Q: The target is an MH2 domain-containing protein from Percomorphaceae.

Target sequence: MTSGGHRSHWCSVAYWEQRTRVGRLYPAHEPSLSIFYDLPQGTGLCLRGSSSSVQQIRSKIGFGIILSREPDGVWVYNRSQHPVFVHSPTLDPPSARGLSVKRVMPGFSLKVFDYECSSWMAEHSVKPESQEGPWDPHSVRISFAKGWGPCYSRQFITSCPCWLEVLLNNHR

Starting minibinder sequence: QKIRIDIQPYQQLSFSEFLKRAKELLRIFRRLLSSGDGKISKKAKELLLFYIMWFQTRAERQMEDAWERRQ

This is the structural model for those sequences.
């Protein structure tokens, strides 16, 4: 009876501690997803239940973030008490040669992926020059409390203790 | 003997191209990661580990997407 709309998810979220993926891949079907460590009666992706021995760093996730699909793209609201660091291909300035990791302070929101910009980049075969490894034009990387890249002591996100990879569904 | 793998050609593959080769590459990477050979540099080993997990995550997503479409 019902078709594709019931089973569509708009992203899948992978949780990583350094180079280890922890827990299952979490599909997001609702427009907003709360991702947290310690949020009483919270619904969404609870990272506390994924269990790892790195307790001190995971506590900085706290109330976590809200990840939202909007008509123009994907937005992050930082509900935690620490900075959150984000990157996606659509955040790199056209003139920049380096990785542009953005800092989202507690209580602030940022558009972390722009659908129109992504489509333009795909049409013009734009590839990030500084990204190591196979690139994914439809992903967002989010690190809790610790930044990475040229402006930070950690060069790669795989050195960050707690980070997310948001794998966006690219169909419309 | 020191084992060297040139990973730069794999760094330029698209996601879909790499998936087509994933089975063979995962077998090679698992053998290298289990070798205990100290001749593989720490950075190269760390990158290989990340590539394996990165591609396994995407393979899992593809299987999950296919499963949802069949339901």
């Amino acid at each position: 009876m019902t078709s594709g709309g019931h089973r569509s998810h708009w992203c899948s979220v992978a949780y990583w501690e350094q180079r280890t993926r922890v827990g299952r891949l979490y599909p997001a079907h609702e427009p907003s997803l709360s991702i947290f460590y310690d949020l009483p009666q919270g619904t969404g992706l609870c990272l506390r239940g994924s269990s790892s021995s790195v307790q001190q760093i995971r506590s900085k996730i706290g109330f976590g973030i809200i990840l939202s699909r909007e008509p123009d793209g994907v937005w992050v609201y930082n509900r935690s008490q620490h900075p959150v660091f984000v990157h996606s291909p659509t955040l790199d300035p056209p003139s920049a040669r380096g990785l542009s990791v953005k800092r989202v302070m507690p209580g602030f929101s940022l558009k972390v992926f722009d659908y129109e910009c992504s489509s333009w980049m795909a049409e013009h075969s734009v590839k990030p020059e500084s990204q190591e490894g196979p690139w994914d034009p439809h992903s967002v990387r989010i690190s809790f409390a610790k930044g990475w890249g040229p402006c930070y002591s950690r060069q790669f996100i795989t050195s960050c203790p707690c980070w997310l990879e948001v794998l966006l569904n690219n169909h419309r | 003997q020191k084992i060297r793998i040139d990973i730069q050609p794999y760094q330029q593959l698209s996601f879909s191209e790499f998936l087509k080769r994933a089975k063979e590459l995962l077998r090679i990477f698992r053998r290298l990661l289990s070798s205990g050979d100290g001749k593989i540099s720490k950075k190269a080993k760390e990158l290989l580990l990340f590539y394996i997990m990165w591609f396994q995550t995407r393979a899992e997503r593809q299987m999950e997407d296919a499963w949802e479409r069949r339901q």

All structures and binding outcomes here are computed predictions, not measurements.

What happens with binder edits Q11→R and F50→M?

A: This variant far outperforms the start in silico and becomes the running best. The start has no reliable pose, so its contacts are unknown. Now R11, in helix 1, rests against target P137 and hydrogen-bonds to target H138, while M50, in helix 3, lies against target P134 and F156. Flexible methionine plausibly suits that nonpolar patch, but neither edit can be credited alone.

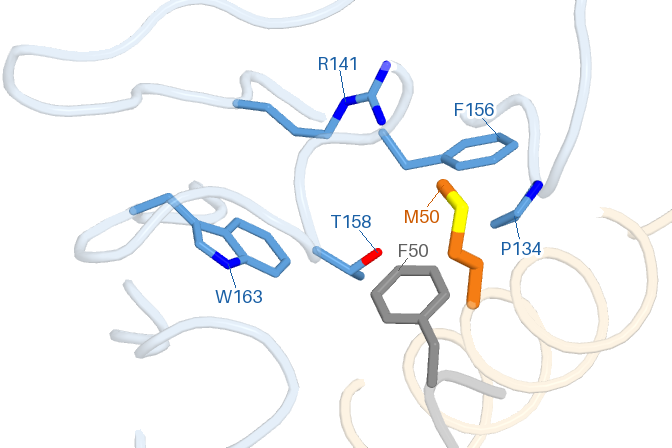
F50→M near target P134 and F156, with the old side chain gray, the new one orange and target residues blue. In every panel, a dashed line is a polar contact in that particular model; only those that persist from model to model count as bonds in the text.

Q: Building on that, what about I5→A and D65→Q?

A: The pair is predicted to be harmful and is dropped. Loop position 5 has no stable target contact either way. In helix 3, D65 forms a salt bridge with target R7 and a hydrogen bond to target H9. Neutral glutamine keeps neither and the pose shifts, suggesting that the negative charge matters.

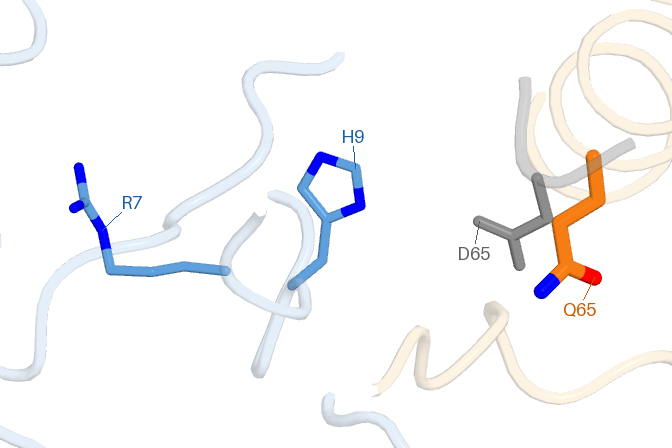
D65→Q with target R7 and H9.

Q: How do L47→E, Y51→F and R69→V fare?

A: These helix 3 edits underperform the running best in silico. L47 lies against target E132 and F156, whereas glutamate touches only target G133, perhaps repelled by E132. Binder K43 also loses its salt bridge to target E132. F51 lacks the hydroxyl that bonds Y51 to the target's G133 backbone. Position 69 makes no lasting contact in either form.

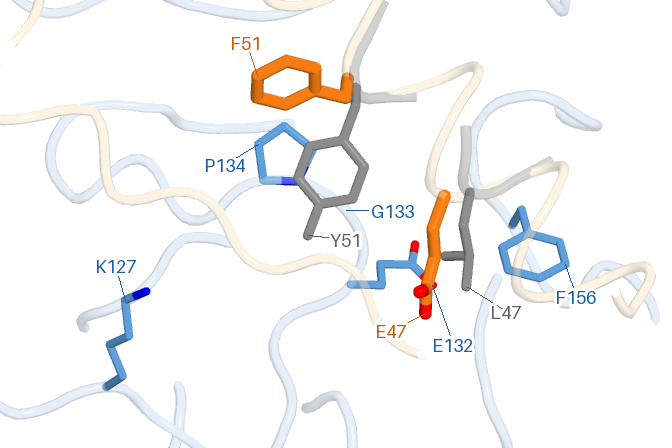
L47→E and Y51→F with target E132, G133, P134 and F156.

Q: And Y51→F with E60→S?

A: This variant also underperforms in silico. F51 still sits against target G133 and P134 but loses the backbone hydrogen bond. In helix 3, E60 salt-bridges target R21, touches target L25 and bonds to its backbone; serine offers just a hydrogen bond to R21. Either loss could be responsible.

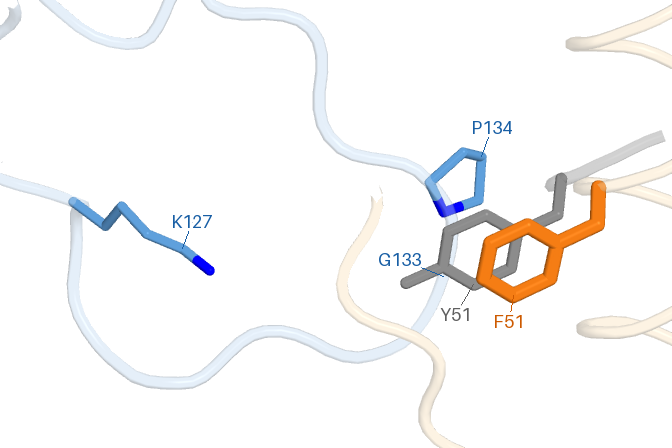
Y51→F with target K127, G133 and P134.

Q: What comes of I5→L, E46→N and Y51→W?

A: Together they are predicted to be harmful. In helix 3, N46 preserves glutamate's contacts with target F156 and T158 but not its salt bridge to target R19. W51 covers target G133 and P134 without tyrosine's hydrogen bond, and position 5 stays unengaged. The pose shifts, and binder K43 and L47 leave target F156. The lost polar links may help position the helix.

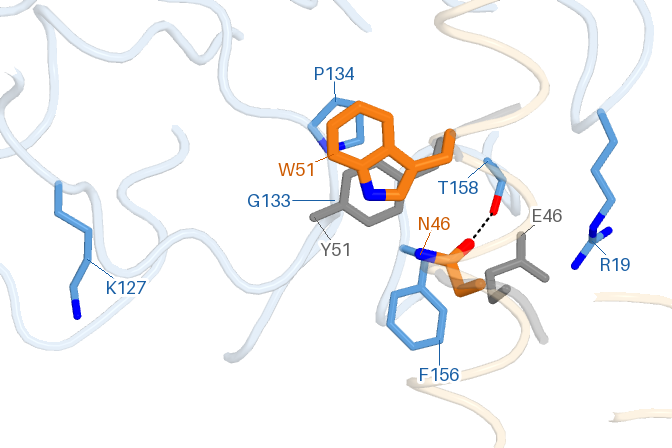
E46→N and Y51→W with target R19, G133, P134 and T158.

Q: What about E46→H and L47→Y?

A: In silico, they underperform the running best. H46 touches target E132 and F156 but gives up the bonds to target R19 and T158. Y47 lies against target G133 and P134 instead of leucine's partners, E132 and F156. Binder M50 loses its hold on target P134 and F156, so the new rings may disturb the neighboring packing.

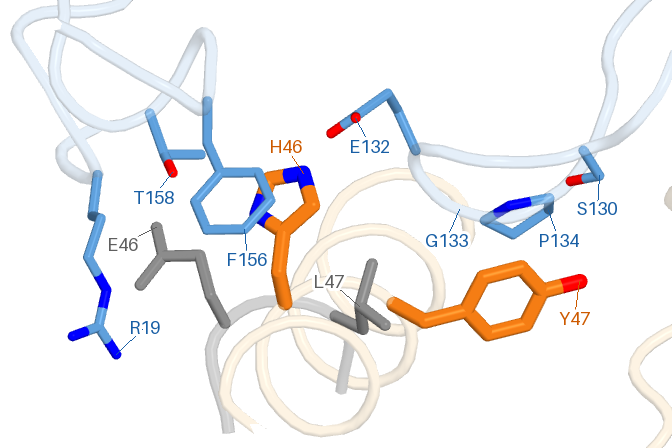
E46→H and L47→Y with target R19, E132, P134 and F156.

Q: How about I7→L, R58→K and E68→Q?

A: They are predicted to be harmless but bring no gain, so the running best stands. In helix 1, position 7 moves from target W135 and D136 to P134. In helix 3, K58 loses arginine's salt bridges to target D136 and E165 and its contact with target L167, while Q68 loses a hydrogen bond to target H29. New hydrogen bonds from binder R11 and R61 may compensate.

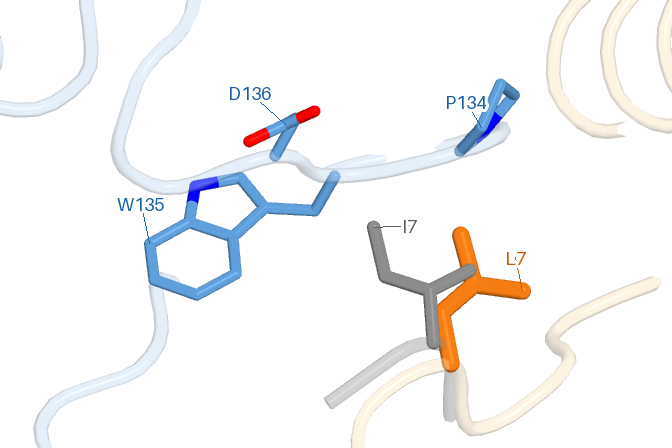
I7→L with target P134, W135 and D136.

Q: What do E46→D, L47→D and E60→D do?

A: The variant underperforms in silico by a wide margin. D46 and D60 keep the salt bridges to target R19 and R21, but D46 loses target F156 and T158, and D60 loses target L25. D47 holds none of leucine's contacts, and binder M50 slips off target P134 and F156. Charge alone appears insufficient without reach and nonpolar packing.

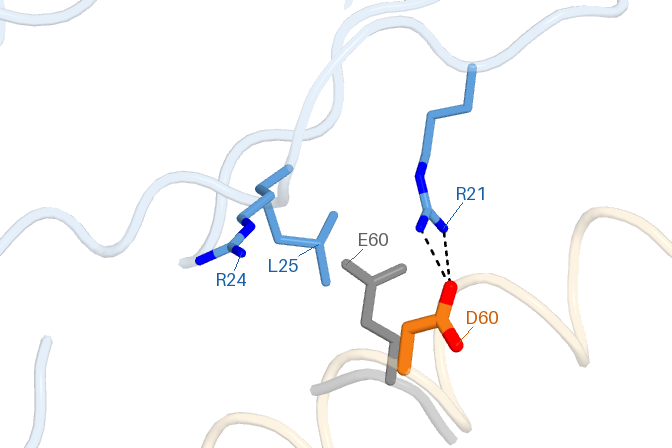
E60→D with target R21, R24 and L25.

Q: And Y51→I, T57→W and E60→M?

A: This combination is predicted to be very harmful. No reliable pose emerges, so the new contacts are unknown. In helix 3, T57 only grazes target A14, W16, R21, L25 and L167. Tryptophan might crowd that space, while the other edits remove groups that bond to target G133 and R21.

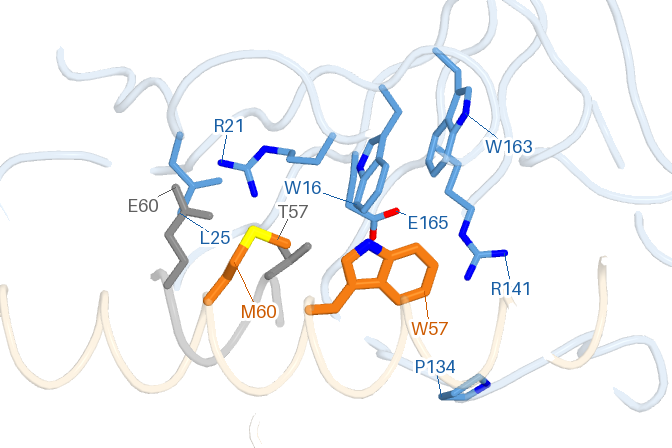
T57→W and E60→M with target W16, R21 and L25.

Q: What happens with R11→N, R58→K and E60→L?

A: The variant ties with the running best in silico and is not kept. N11 loses target P137 and H138, K58 has no stable contact, and L60 leans on target R21 without a salt bridge. Meanwhile, binder D6 pairs with target K127 and binder Q8 meets target P137, possibly offsetting the losses.

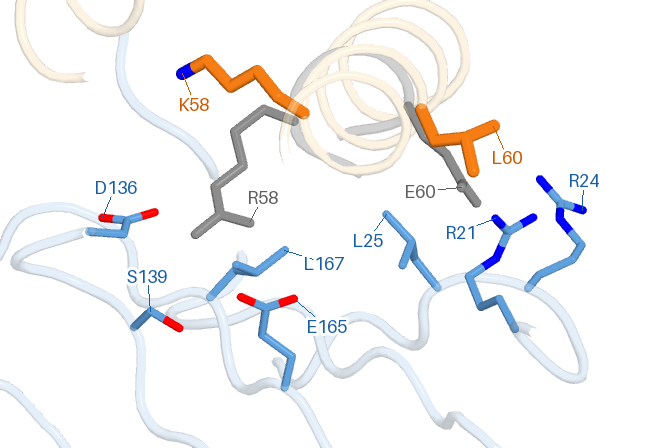
E60→L and R58→K with target R21, L25, D136 and E165.

Q: How do Y51→F, R61→D and E68→D fare?

A: They underperform severely in silico, leaving no trustworthy pose. In helix 3, R61 rests on target L167 near the like charge of target R7. Aspartate might seem a better partner for R7, but it lacks arginine's long packing surface. With Y51's hydroxyl also gone and E68 shortened, the cause remains uncertain.

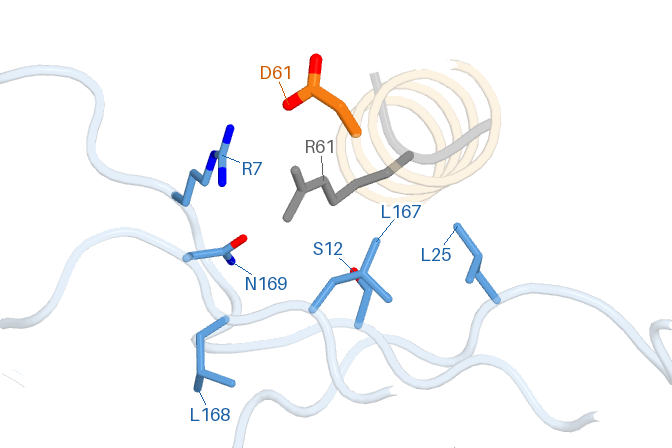
R61→D, laid onto the earlier design's pose, with target R7 and L167.

Q: What about E46→R and R58→L?

A: These edits are predicted to be harmful. R46 still touches target F156, but places a positive charge beside target R19 where there was a salt bridge, which is probably unfavorable. L58 keeps none of arginine's contacts with target D136, E165 and L167, and removes a positive charge near those acids.

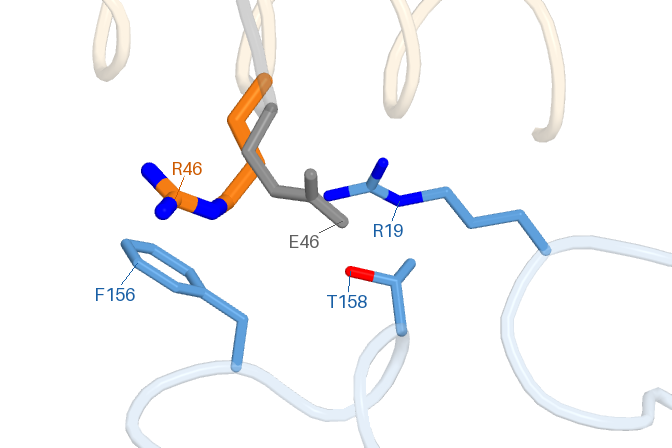
E46→R with target R19, F156 and T158.

Q: And M53→Q with R58→S?

A: That pair underperforms in silico. In helix 3, M53 nestles against target W16, T158 and W163. Glutamine retains only W16, adding a hydrogen bond to the target's R19 backbone, and S58 loses arginine's contacts. A polar amide may suit this aromatic patch poorly, though the serine could also be responsible.

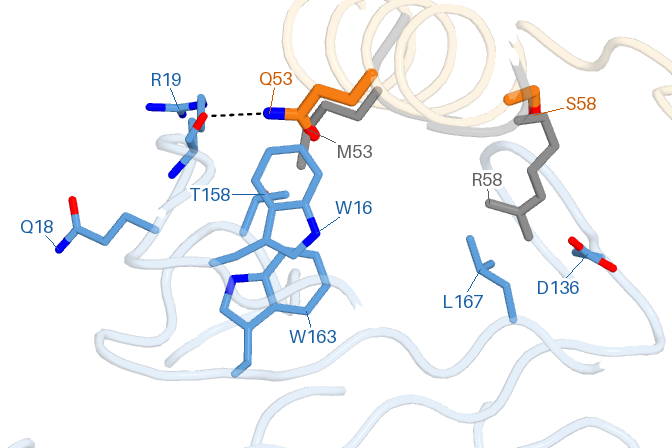
M53→Q and R58→S with target W16, R19, D136 and W163.

Q: What comes of R4→K, T57→W and R58→M?

A: They are predicted to be strongly harmful. In the loop, K4 trades arginine's closeness to target K127 for a bond to the target's E129 backbone. W57 presses against target A14, W16, L25, E165 and L167, where threonine made at most glancing contact. However, M58 lacks arginine's salt bridges, and binder W54 and E60 lose hydrogen bonds to target D136 and L25, respectively. The added bulk may cost its neighbors more than it contributes.

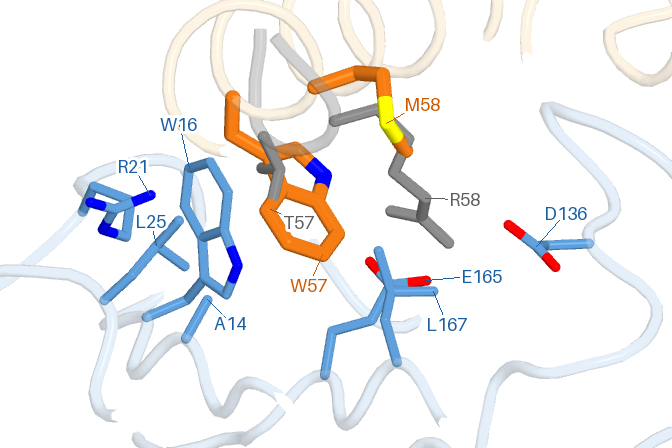
T57→W and R58→M with target A14, W16, D136, E165 and L167.

Q: How about R11→N and E60→I?

A: The pair is predicted to be harmless, with no gain to carry forward. N11 merely brushes target D136, and binder Q8 takes over the contact with target P137. I60 stays against target L25 without the salt bridge to target R21. Neither R11 nor E60 seems essential, which hints that M50 matters more in the first variant.

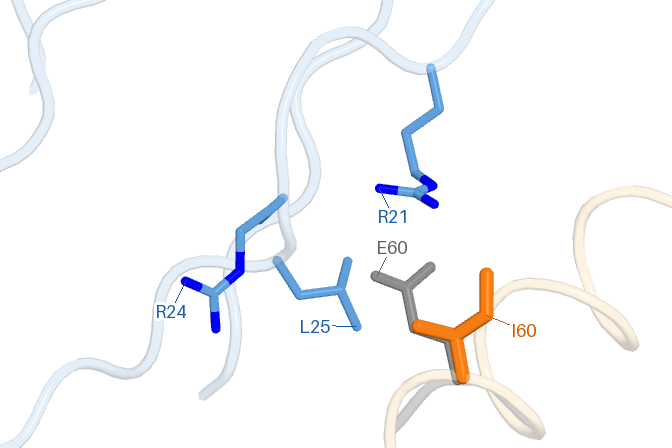
E60→I with target R21, R24 and L25.

Q: What do F15→P, L47→I and E68→L do?

A: This variant outperforms the running best in silico and replaces it. I47 keeps leucine's contacts with target E132 and F156. Position 15, in helix 2, has no stable target contact before or after, and L68 gives up the bond to target H29. Elsewhere, binder Y51 gains a hydrogen bond to target K127, and binder R4 and R11 settle against target K127 and H138, though binder E60 loses its backbone bond to target L25. A subtle adjustment of fit is plausible, but the edited residues' own contacts do not explain the gain.

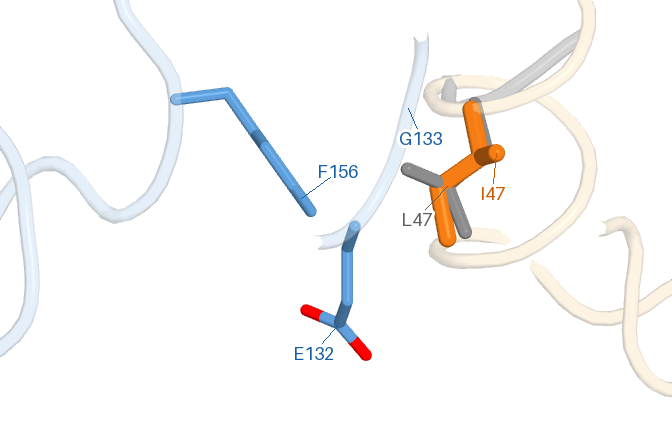
L47→I with target E132, G133 and F156.

Q: From there, what about F29→Y, W54→F and R69→A?

A: The variant underperforms the new running best in silico. In helix 3, F54 still lies against target P134 and D136 but lacks the ring NH through which tryptophan bonds to D136. Binder I7, Q8 and R11 also lose contacts with target W135 or D136. Position 29, in helix 2, stays unengaged, and position 69 loses only a faint touch on target G5. That points toward W54→F without proving it.

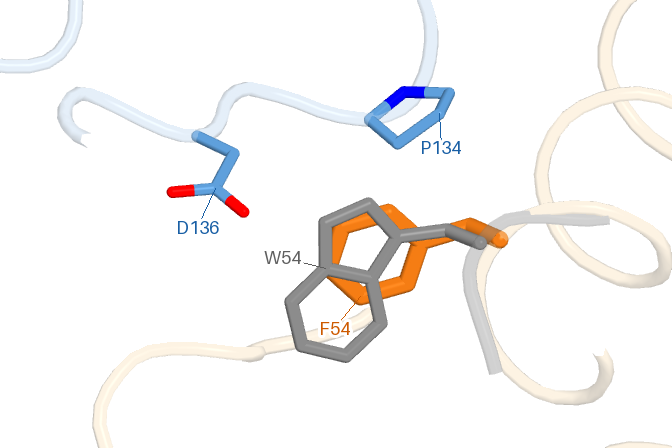
W54→F with target P134 and D136.

Q: And I28→R with L49→Y?

A: These edits are predicted to be harmless, and the running best is unchanged. Position 28, in helix 2, makes no lasting target contact either way. In helix 3, Y49 rests against target R19 as leucine does, suggesting room for either shape, although binder Q8 loses its bond to the target's W135 backbone.

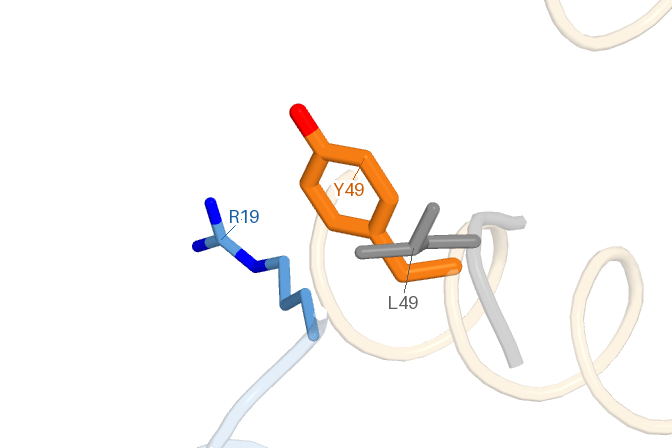
L49→Y with target R19.

Q: Which design is best overall?

A: The one carrying Q11→R, F15→P, L47→I, F50→M and E68→L. It far outperforms the start in silico and has a confidently predicted interface.

Final sequence: QKIRIDIQPYRQLSPSEFLKRAKELLRIFRRLLSSGDGKISKKAKEILLMYIMWFQTRAERQMEDAWLRRQ

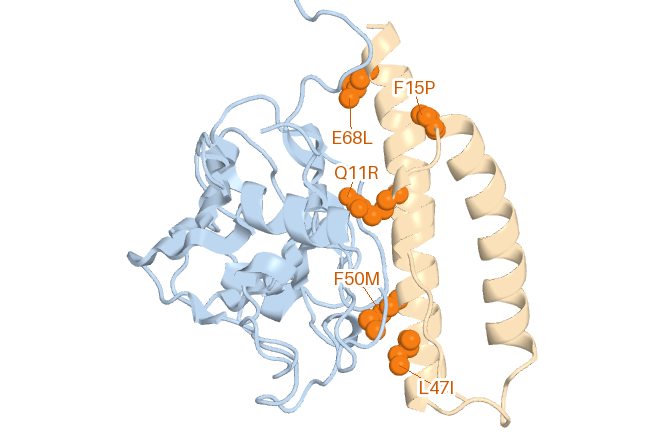
The final complex, with the target pale blue, the binder pale orange and side chains that differ from the start as orange spheres.

Q: What does this target want from a binder?

A: The predictions favor an interface carried by binder helix 3, with I7, Q8 and R11 of helix 1 along the target's W135 to H138 loop. Because the edits come in groups, each position's preference is an inference.

For packing, they favor leucine or isoleucine at binder position 47 and methionine at 50 against target F156, plus methionine at 53 against target W16. At 51 and 54 they favor aromatics that also donate hydrogen bonds: tyrosine to the target's G133 backbone and tryptophan to target D136.

Around that core, they favor glutamate at binder position 46 facing target R19, aspartate at 65 facing target R7, and lysine at 43 facing target E132. Position 58 seems to prefer a positive charge, even without stable salt bridges. Positions 11, 49 and 68 look more tolerant, and 60 accepts leucine or isoleucine as well as glutamate.

The predictions disfavor variants with acids at binder positions 47 or 61, tryptophan at 57, short side chains at 60, or no hydrogen bond from 51 or 54.